The target is a bacterial four helix bundle protein.

Target sequence: MSERINSYRDLKVYKKSFDFQQEIYIITKEFPLEERYSLTDQIRRSSRSIGSNIAEAWQKRLYIAHFISKLTDSDGELAETQHWIDTAYACKYISDEKKSKLFIDSEEIGRMLGGMINKPEKFCKENN

Starting minibinder: SEEEDEERRDERKLRAALRALEFARRMYEKARARSGSGSSSRVRDMGRQFEEAKEFAMSILAKVRRRRAGRGHMSSRMREYISRILAILS

The predicted pose of the binder on its target:
């Protein structure tokens, strides 16, 4: 049953990415108001872009270059989000424990993206 | 370091470009081999996708070369990916 994927919403990497960006939303509620249009805005944008790029890749999966290109965009947004997490930690906005959990989650997403890029034939089946 | 992180990101992009090229080339060659005339709609579609993969790879090469201009050295793995990409593009 889990082997049948009818929507990008069925992808495990998408589900993990959505949960991750929601955790970022929750923790950033506690950031100082002065960060509203800087760190808070940037980390929310980048973390939300991880999943949106996965969704676009799925929709374009019949075209290998487009599929892989959007997955590399997602990987880039993941790396940017990790940079902002490091920044939030350096600014003392998040605890050691929170930083560690966010990195564990983000690295899992990164491994899933890497797997899709390395074996695109599982998603970009020869057709027609 | 920042330079090491940038190098790893560029290496991943080069690998992704190479994977796209290899997959698209294989699909194009398969379509041609199965077509008696070599002019089926599938051959045309796979050829178009191969050209798109080449454009994607050229874009990545250009960006990596610009970032590496005047910078430090390039890893042996990056050089290998670039060489293999260029071989397919030629």
């Amino acid at each position: 049953m889990s082997e049948r994927i009818n929507s990008y919403r069925d992808l495990k990497v998408y589900k993990k990415s959505f949960d991750f960006q929601q955790e970022i939303y929750i923790i950033t509620k506690e950031f100082p108001l002065e960060e509203r249009y800087s760190l808070t805005d940037q980390i929310r944008r980048s973390s939300r872009s991880i999943g949106s790029n996965i969704a676009e890749a799925w929709q374009k999966r019949l075209y290998i270059a487009h599929f892989i290109s959007k997955l590399t965009d997602s990987d880039g947004e993941l790396a940017e989000t990790q940079h902002w997490i490091d920044t939030a930690y350096a600014c003392k906005y998040i605890s050691d424990e929170k930083k560690s959990k966010l990195f564990i989650d983000s690295e899992e997403i990164g491994r899933m993206l890497g797997g899709m890029i390395n074996k695109p034939e599982k998603f970009c089946k020869e057709n027609n | 370091s920042e330079e090491e992180d940038e190098e790893r990101r560029d290496e991943r992009k080069l690998r992704a470009a190479l994977r796209a090229l290899e997959f698209a080339r294989r699909m194009y060659e398969k379509a041609r081999a199965r077509s008696g005339s070599g002019s089926s709609s599938r051959v045309r579609d796979m050829g178009r996708q191969f050209e798109e993969a080449k454009e994607f790879a050229m874009s990545i090469l250009a960006k990596v070369r610009r970032r590496r201009a005047g910078r430090g050295h390039m890893s042996s793995r990056m050089r290998e990916y670039i060489s293999r990409i260029l071989a397919i593009l030629s």

Nothing here has been assayed: every structure and every effect on binding is a model's prediction.

## Trial 1: Q49→N

In silico, Q49→N should sharply lower affinity relative to the baseline, the best design so far and for now the starting one. Q49, on the binder's second helix, hydrogen-bonds to the backbone of target L62 and rests against Y63. Asparagine keeps the amide but is one carbon shorter, probably too short for that bond, and the model cannot place the variant reliably.

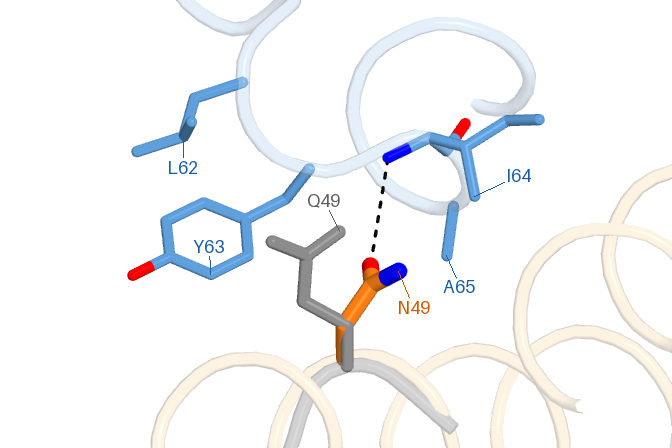
Binder Q49→N beside target L62, Y63, I64 and A65, with the old side chain gray, the new one orange and target residues blue. Each close-up shows one of several predicted models, with close polar atoms joined by dashes; some don't hold up in repeat predictions, and the text doesn't count them.

## Trial 2: R12→E/A16→L/F23→L

Per the model, binding after R12→E/A16→L/F23→L moves steeply downward. On the binder's first helix, R12 forms a salt bridge with target D75, A16 grazes I68, T72 and I117, and F23 lies against I64, P120, E121 and C124. Glutamate could repel D75, but with simultaneous substitutions and no dependable structure, the cause is unresolved.

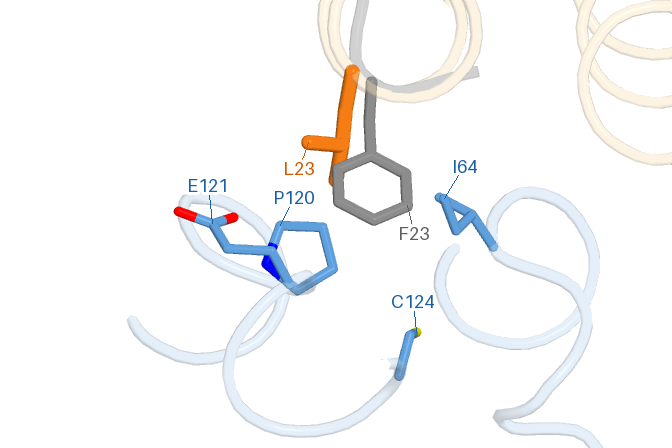
Binder F23→L beside target I64, P120, E121 and C124.

## Trial 3: R12→N

R12→N is predicted to strongly disfavor binding. Short, neutral asparagine cannot keep the salt bridge to target D75 and presumably offers little in exchange. The binder's placement becomes uncertain.

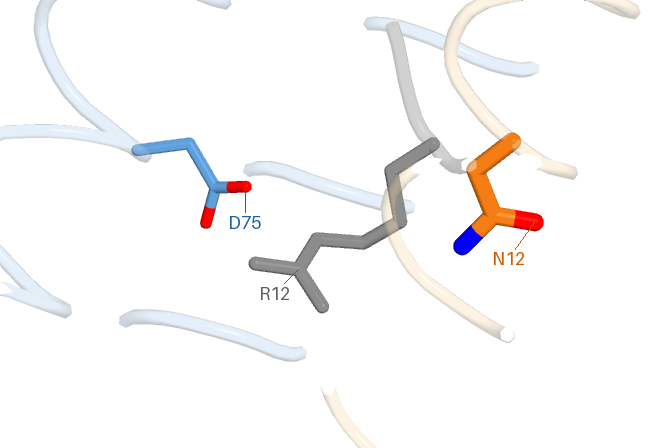
Binder R12→N beside target D75.

## Trial 4: F23→L

The F23→L variant's predicted binding is judged far better than the baseline's, and it becomes the new baseline. Leucine keeps phenylalanine's contacts with target I64, P120, E121 and C124. Meanwhile, binder R19 gains a hydrogen bond to target N118, and binder M27 settles against I64. The smaller hydrophobic side chain may let the helix seat more closely. Trial 2 included this same substitution, showing how a combination can mask a useful change.

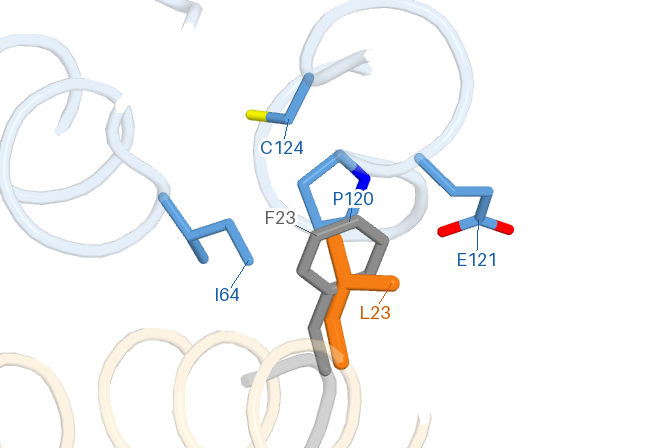
Binder F23→L with target I64, P120, E121 and C124.

## Trial 5: E52→L

When E52→L is applied, modelled binding weakens greatly. E52, on the second helix, only brushes target A65 and H66, whereas leucine presses against Y63 and H66. On the first helix, however, R19 loses its bond to target N118 and L23 loses touch with E121. The local gain may shift the binder out of a better fit.

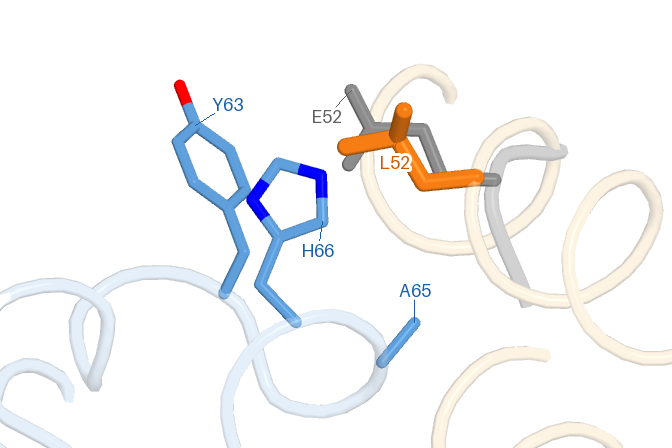
Binder E52→L near target Y63, A65 and H66.

## Trial 6: R12→N/M27→H/Q49→L

In silico, R12→N/M27→H/Q49→L should lower affinity substantially, and no credible complex emerges. The substitutions remove R12's salt bridge to target D75, make the side chain facing I64 and E126 more polar, and delete the amide that bonds to the backbone of L62 and I64. R12→N was already damaging alone, so we learn little about the others.

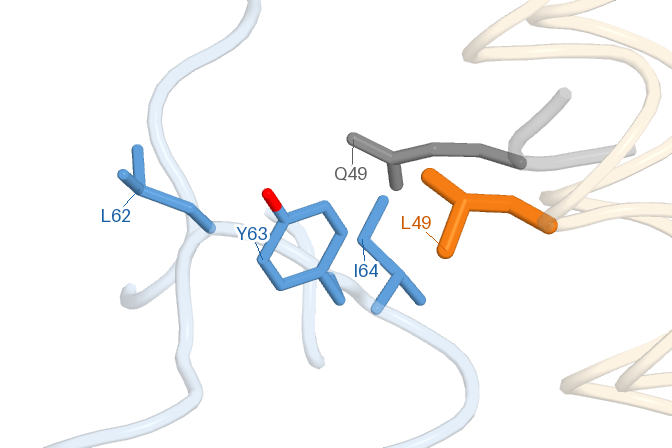
Binder Q49→L beside target L62, Y63 and I64.

## Trial 7: K13→H

Per the model, K13→H moves binding far downward. K13, on the first helix, has no lasting target contact, while histidine meets T72 and hydrogen-bonds to D75. Binder R9, R19 and E52 also gain contacts, with target A79, E121 and H66 respectively. Yet R19 leaves N118 and L23 leaves E121, much as in trial 5, suggesting that the fit here matters more than the additions.

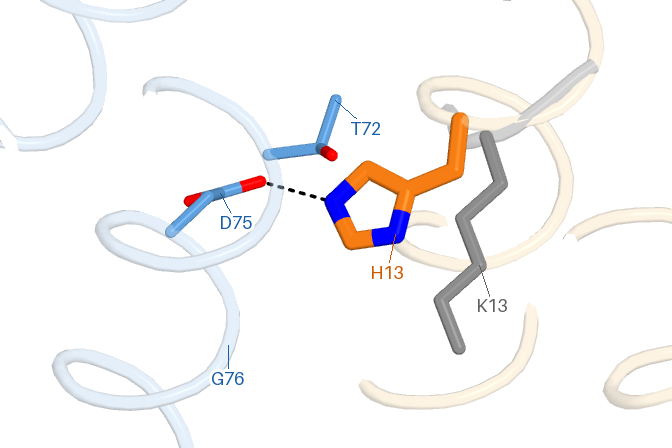
Binder K13→H near target T72, D75 and G76.

## Trial 8: R19→S

R19→S is predicted to favor binding and joins the baseline. Arginine lies along target N118 and hydrogen-bonds to it. Serine instead bonds to the backbone of I117 and nestles against P120. A short side chain anchored to backbone may hold the helix close while giving up less freedom of motion than arginine.

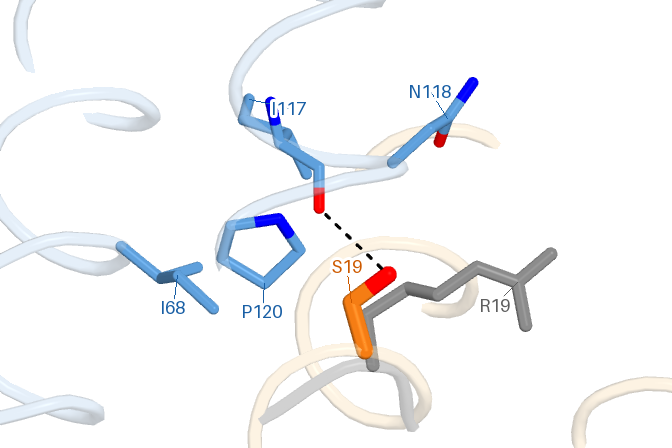
Binder R19→S among target I68, I117, N118 and P120.

## Trial 9: R15→L/R42→N/F56→N

For R15→L/R42→N/F56→N, computed binding is judged much worse than the baseline's, with no trustworthy pose. The binder gives up R15's hydrogen bond to target N118, R42's salt bridge to E126, and the F56 ring that covers I68 and S69. Both binder helices are affected, and their shares of the loss cannot be separated.

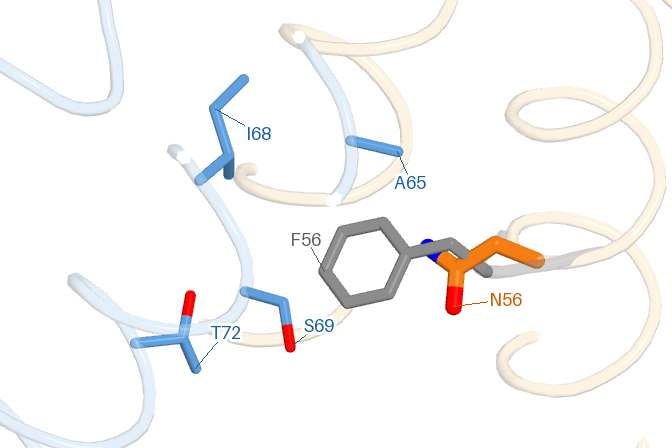
Binder F56→N near target A65, I68, S69 and T72.

## Trial 10: L23→Y

With L23→Y, the grip on the target should weaken. Tyrosine touches the same target residues as leucine, and binder R15 and A20 pick up contacts with N118 and I68. However, binder S19 parts from P120 and M27 from I64. As with phenylalanine, the ring may be bulky enough to hold its neighbors off the target.

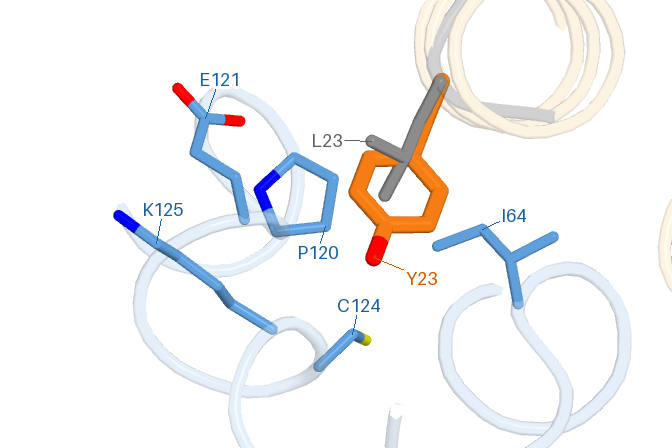
Binder L23→Y beside target I64, P120, E121, C124 and K125.

## Trial 11: R15→S/A16→V/R42→A

In silico, R15→S/A16→V/R42→A should lower affinity markedly. The arginines that reach target N118 and E126 are gone, and branched valine, less suited to helices than alanine, may crowd I68, T72 or I117. The predicted complex is too uncertain to tell which matters.

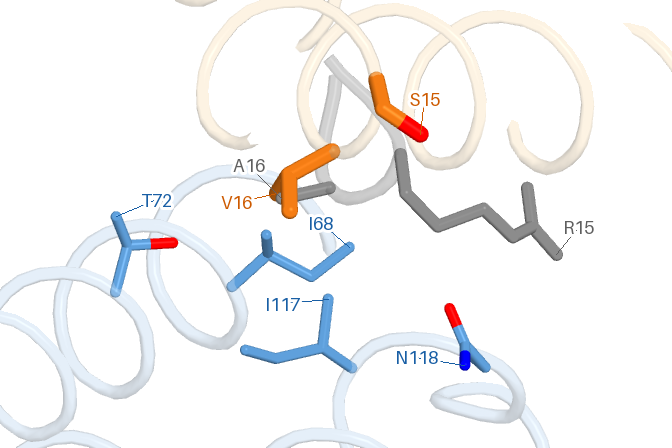
Binder A16→V and R15→S near target I68, T72, I117 and N118.

## Trial 12: Q49→M

Per the model, binding after Q49→M drops steeply, and the binder finds no convincing position. Methionine has roughly glutamine's reach but lacks the amide that bonds to the backbone of target L62 and I64. Together with trial 1, this suggests that the site needs both the length and the polar tip.

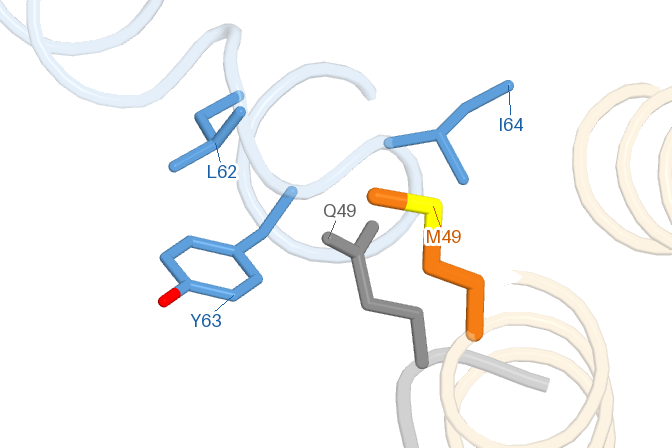
Binder Q49→M beside target L62, Y63 and I64.

## Trial 13: R12→Q/L23→R/F56→S

R12→Q/L23→R/F56→S is expected to disfavor binding heavily. It removes R12's links to target D75 and the backbone of G110, puts a charge into the largely nonpolar patch around I64 and P120, and takes the ring away from I68 and S69. Any of these could contribute, and no reliable structure distinguishes them.

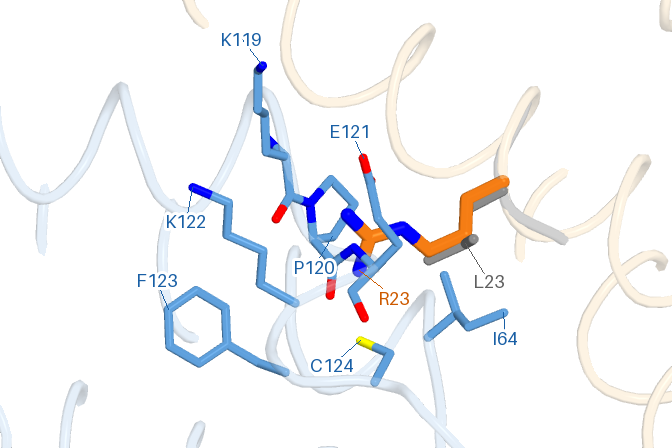
Binder L23→R, with the variant laid onto the earlier design's pose, near target I64 and K119 through C124.

## Trial 14: S19→G

The S19→G variant's modelled binding is judged far worse than the baseline's. Glycine loses the hydrogen bond to the backbone of target I117 and the contact with P120, only skimming I68. It may also loosen the binder's helix. Serine's advantage therefore seems to involve more than small size.

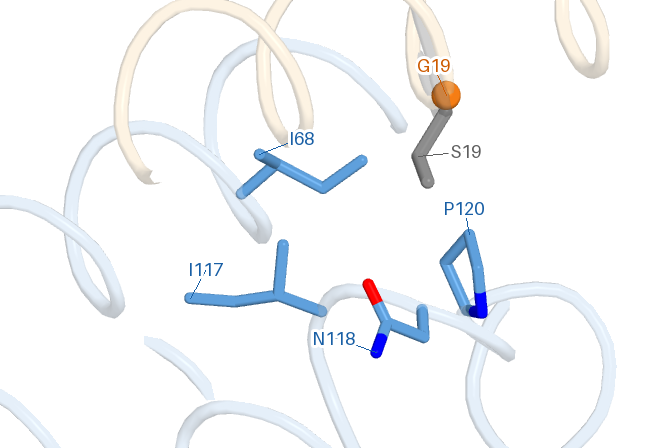
Binder S19→G among target I68, I117, N118 and P120.

## Trial 15: R12→L/M27→F/D45→E

When R12→L/M27→F/D45→E is applied, predicted binding strengthens, and all three substitutions enter the baseline. L12 trades arginine's polar links for close contact with target D75 and I117. F27 keeps methionine's contact with I64 and extends across C124, K125 and E126. E45, on the second helix, just reaches Y63, where aspartate had no stable partner. Binder R9 also meets target A79, and R42 swaps its E126 salt bridge for a bond to that residue's backbone.

Broader packing plausibly explains the gain, though no substitution is isolated. Position 12 evidently can do without a charge here, perhaps because leucine supplies a nonpolar surface that asparagine lacks.

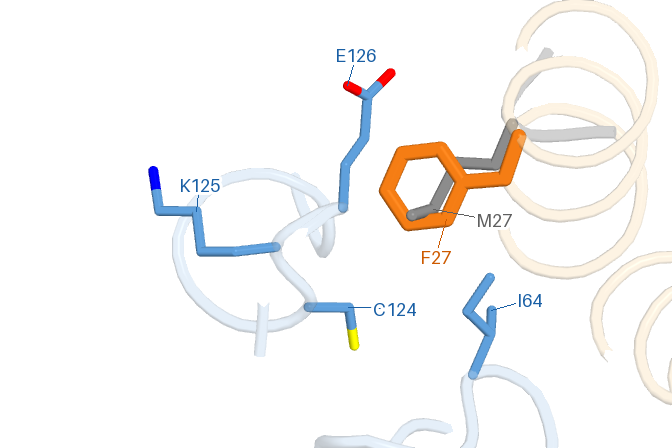
Binder M27→F beside target I64, C124, K125 and E126.

## Trial 16: K30→R

In silico, K30→R should leave affinity about unchanged, so the baseline stays. Both side chains form a salt bridge from the first helix to target E126. Arginine loses lysine's packing there, and binder R42 loses its backbone bond to E126, at little apparent cost. The conserved charge may be what counts.

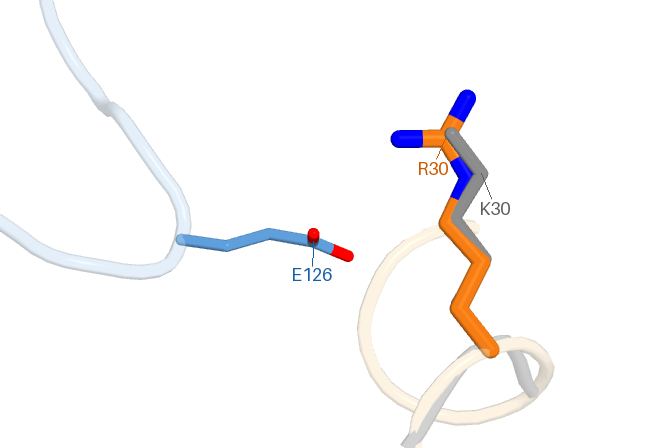
Binder K30→R beside target E126.

## Trial 17: D5→R/R15→L/S19→R

Per the model, binding after D5→R/R15→L/S19→R moves neither clearly up nor down, and the baseline is kept. Binder position 5, previously unengaged, forms a salt bridge with target D86. L15 rests on N118, which R15 now only grazes. R19 gives up serine's bond to I117 but hydrogen-bonds to N118, including its backbone, and keeps contact with P120. Gains and losses may cancel.

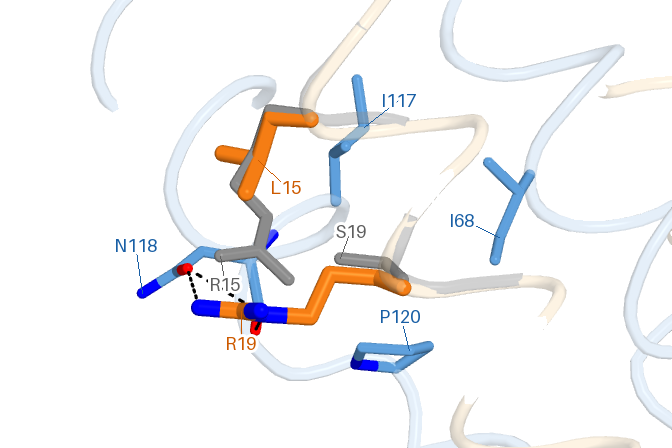
Binder S19→R and R15→L near target I68, I117, N118 and P120.

## What the predictions favor

The best design comes from trial 15 and carries R12→L/R19→S/F23→L/M27→F/D45→E. It is predicted to bind far better than the starting design, with a confidently modelled interface.

Final sequence: SEEEDEERRDELKLRAALSALELARRFYEKARARSGSGSSSRVREMGRQFEEAKEFAMSILAKVRRRRAGRGHMSSRMREYISRILAILS

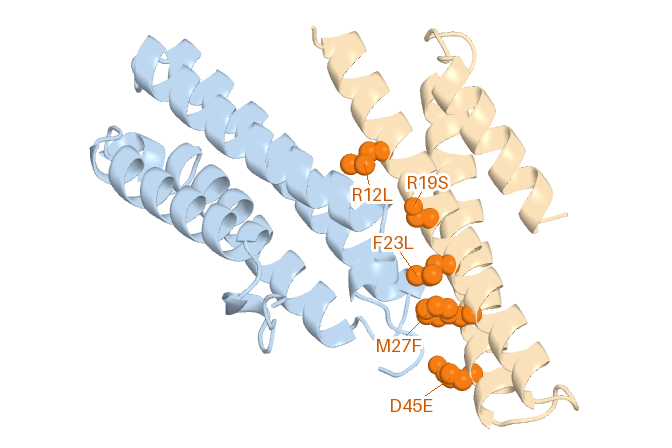
The whole final complex, with the target pale blue, the binder pale orange and side chains that differ from the start as orange spheres.

On the binder's first helix, the predictions favor a medium-sized aliphatic residue at 23, where leucine beats both aromatic rings tried against target I64, P120 and E121. Position 19 suits a small hydrogen-bond donor such as serine, facing the backbone of I117. Leucine at 12, against D75 and I117, and phenylalanine at 27, across I64 and the C124–E126 loop, are supported only as part of a combination. Positive residues flank this core: binder R9 pairs with target D75, and K30 and R34 with E126.

On the second helix, the clearest preference is glutamine at 49, which reaches the backbone of target L62 and I64. F56 covers I68 and S69, and R42 bonds to the backbone of E126, though neither was varied alone.

The predictions argue against shortening Q49 or removing its amide, and against asparagine at 12, glycine at 19 and rings at 23. They also discourage adding contacts, as H13 and L52 do, when the first helix loses some of its hold around target N118 and E121.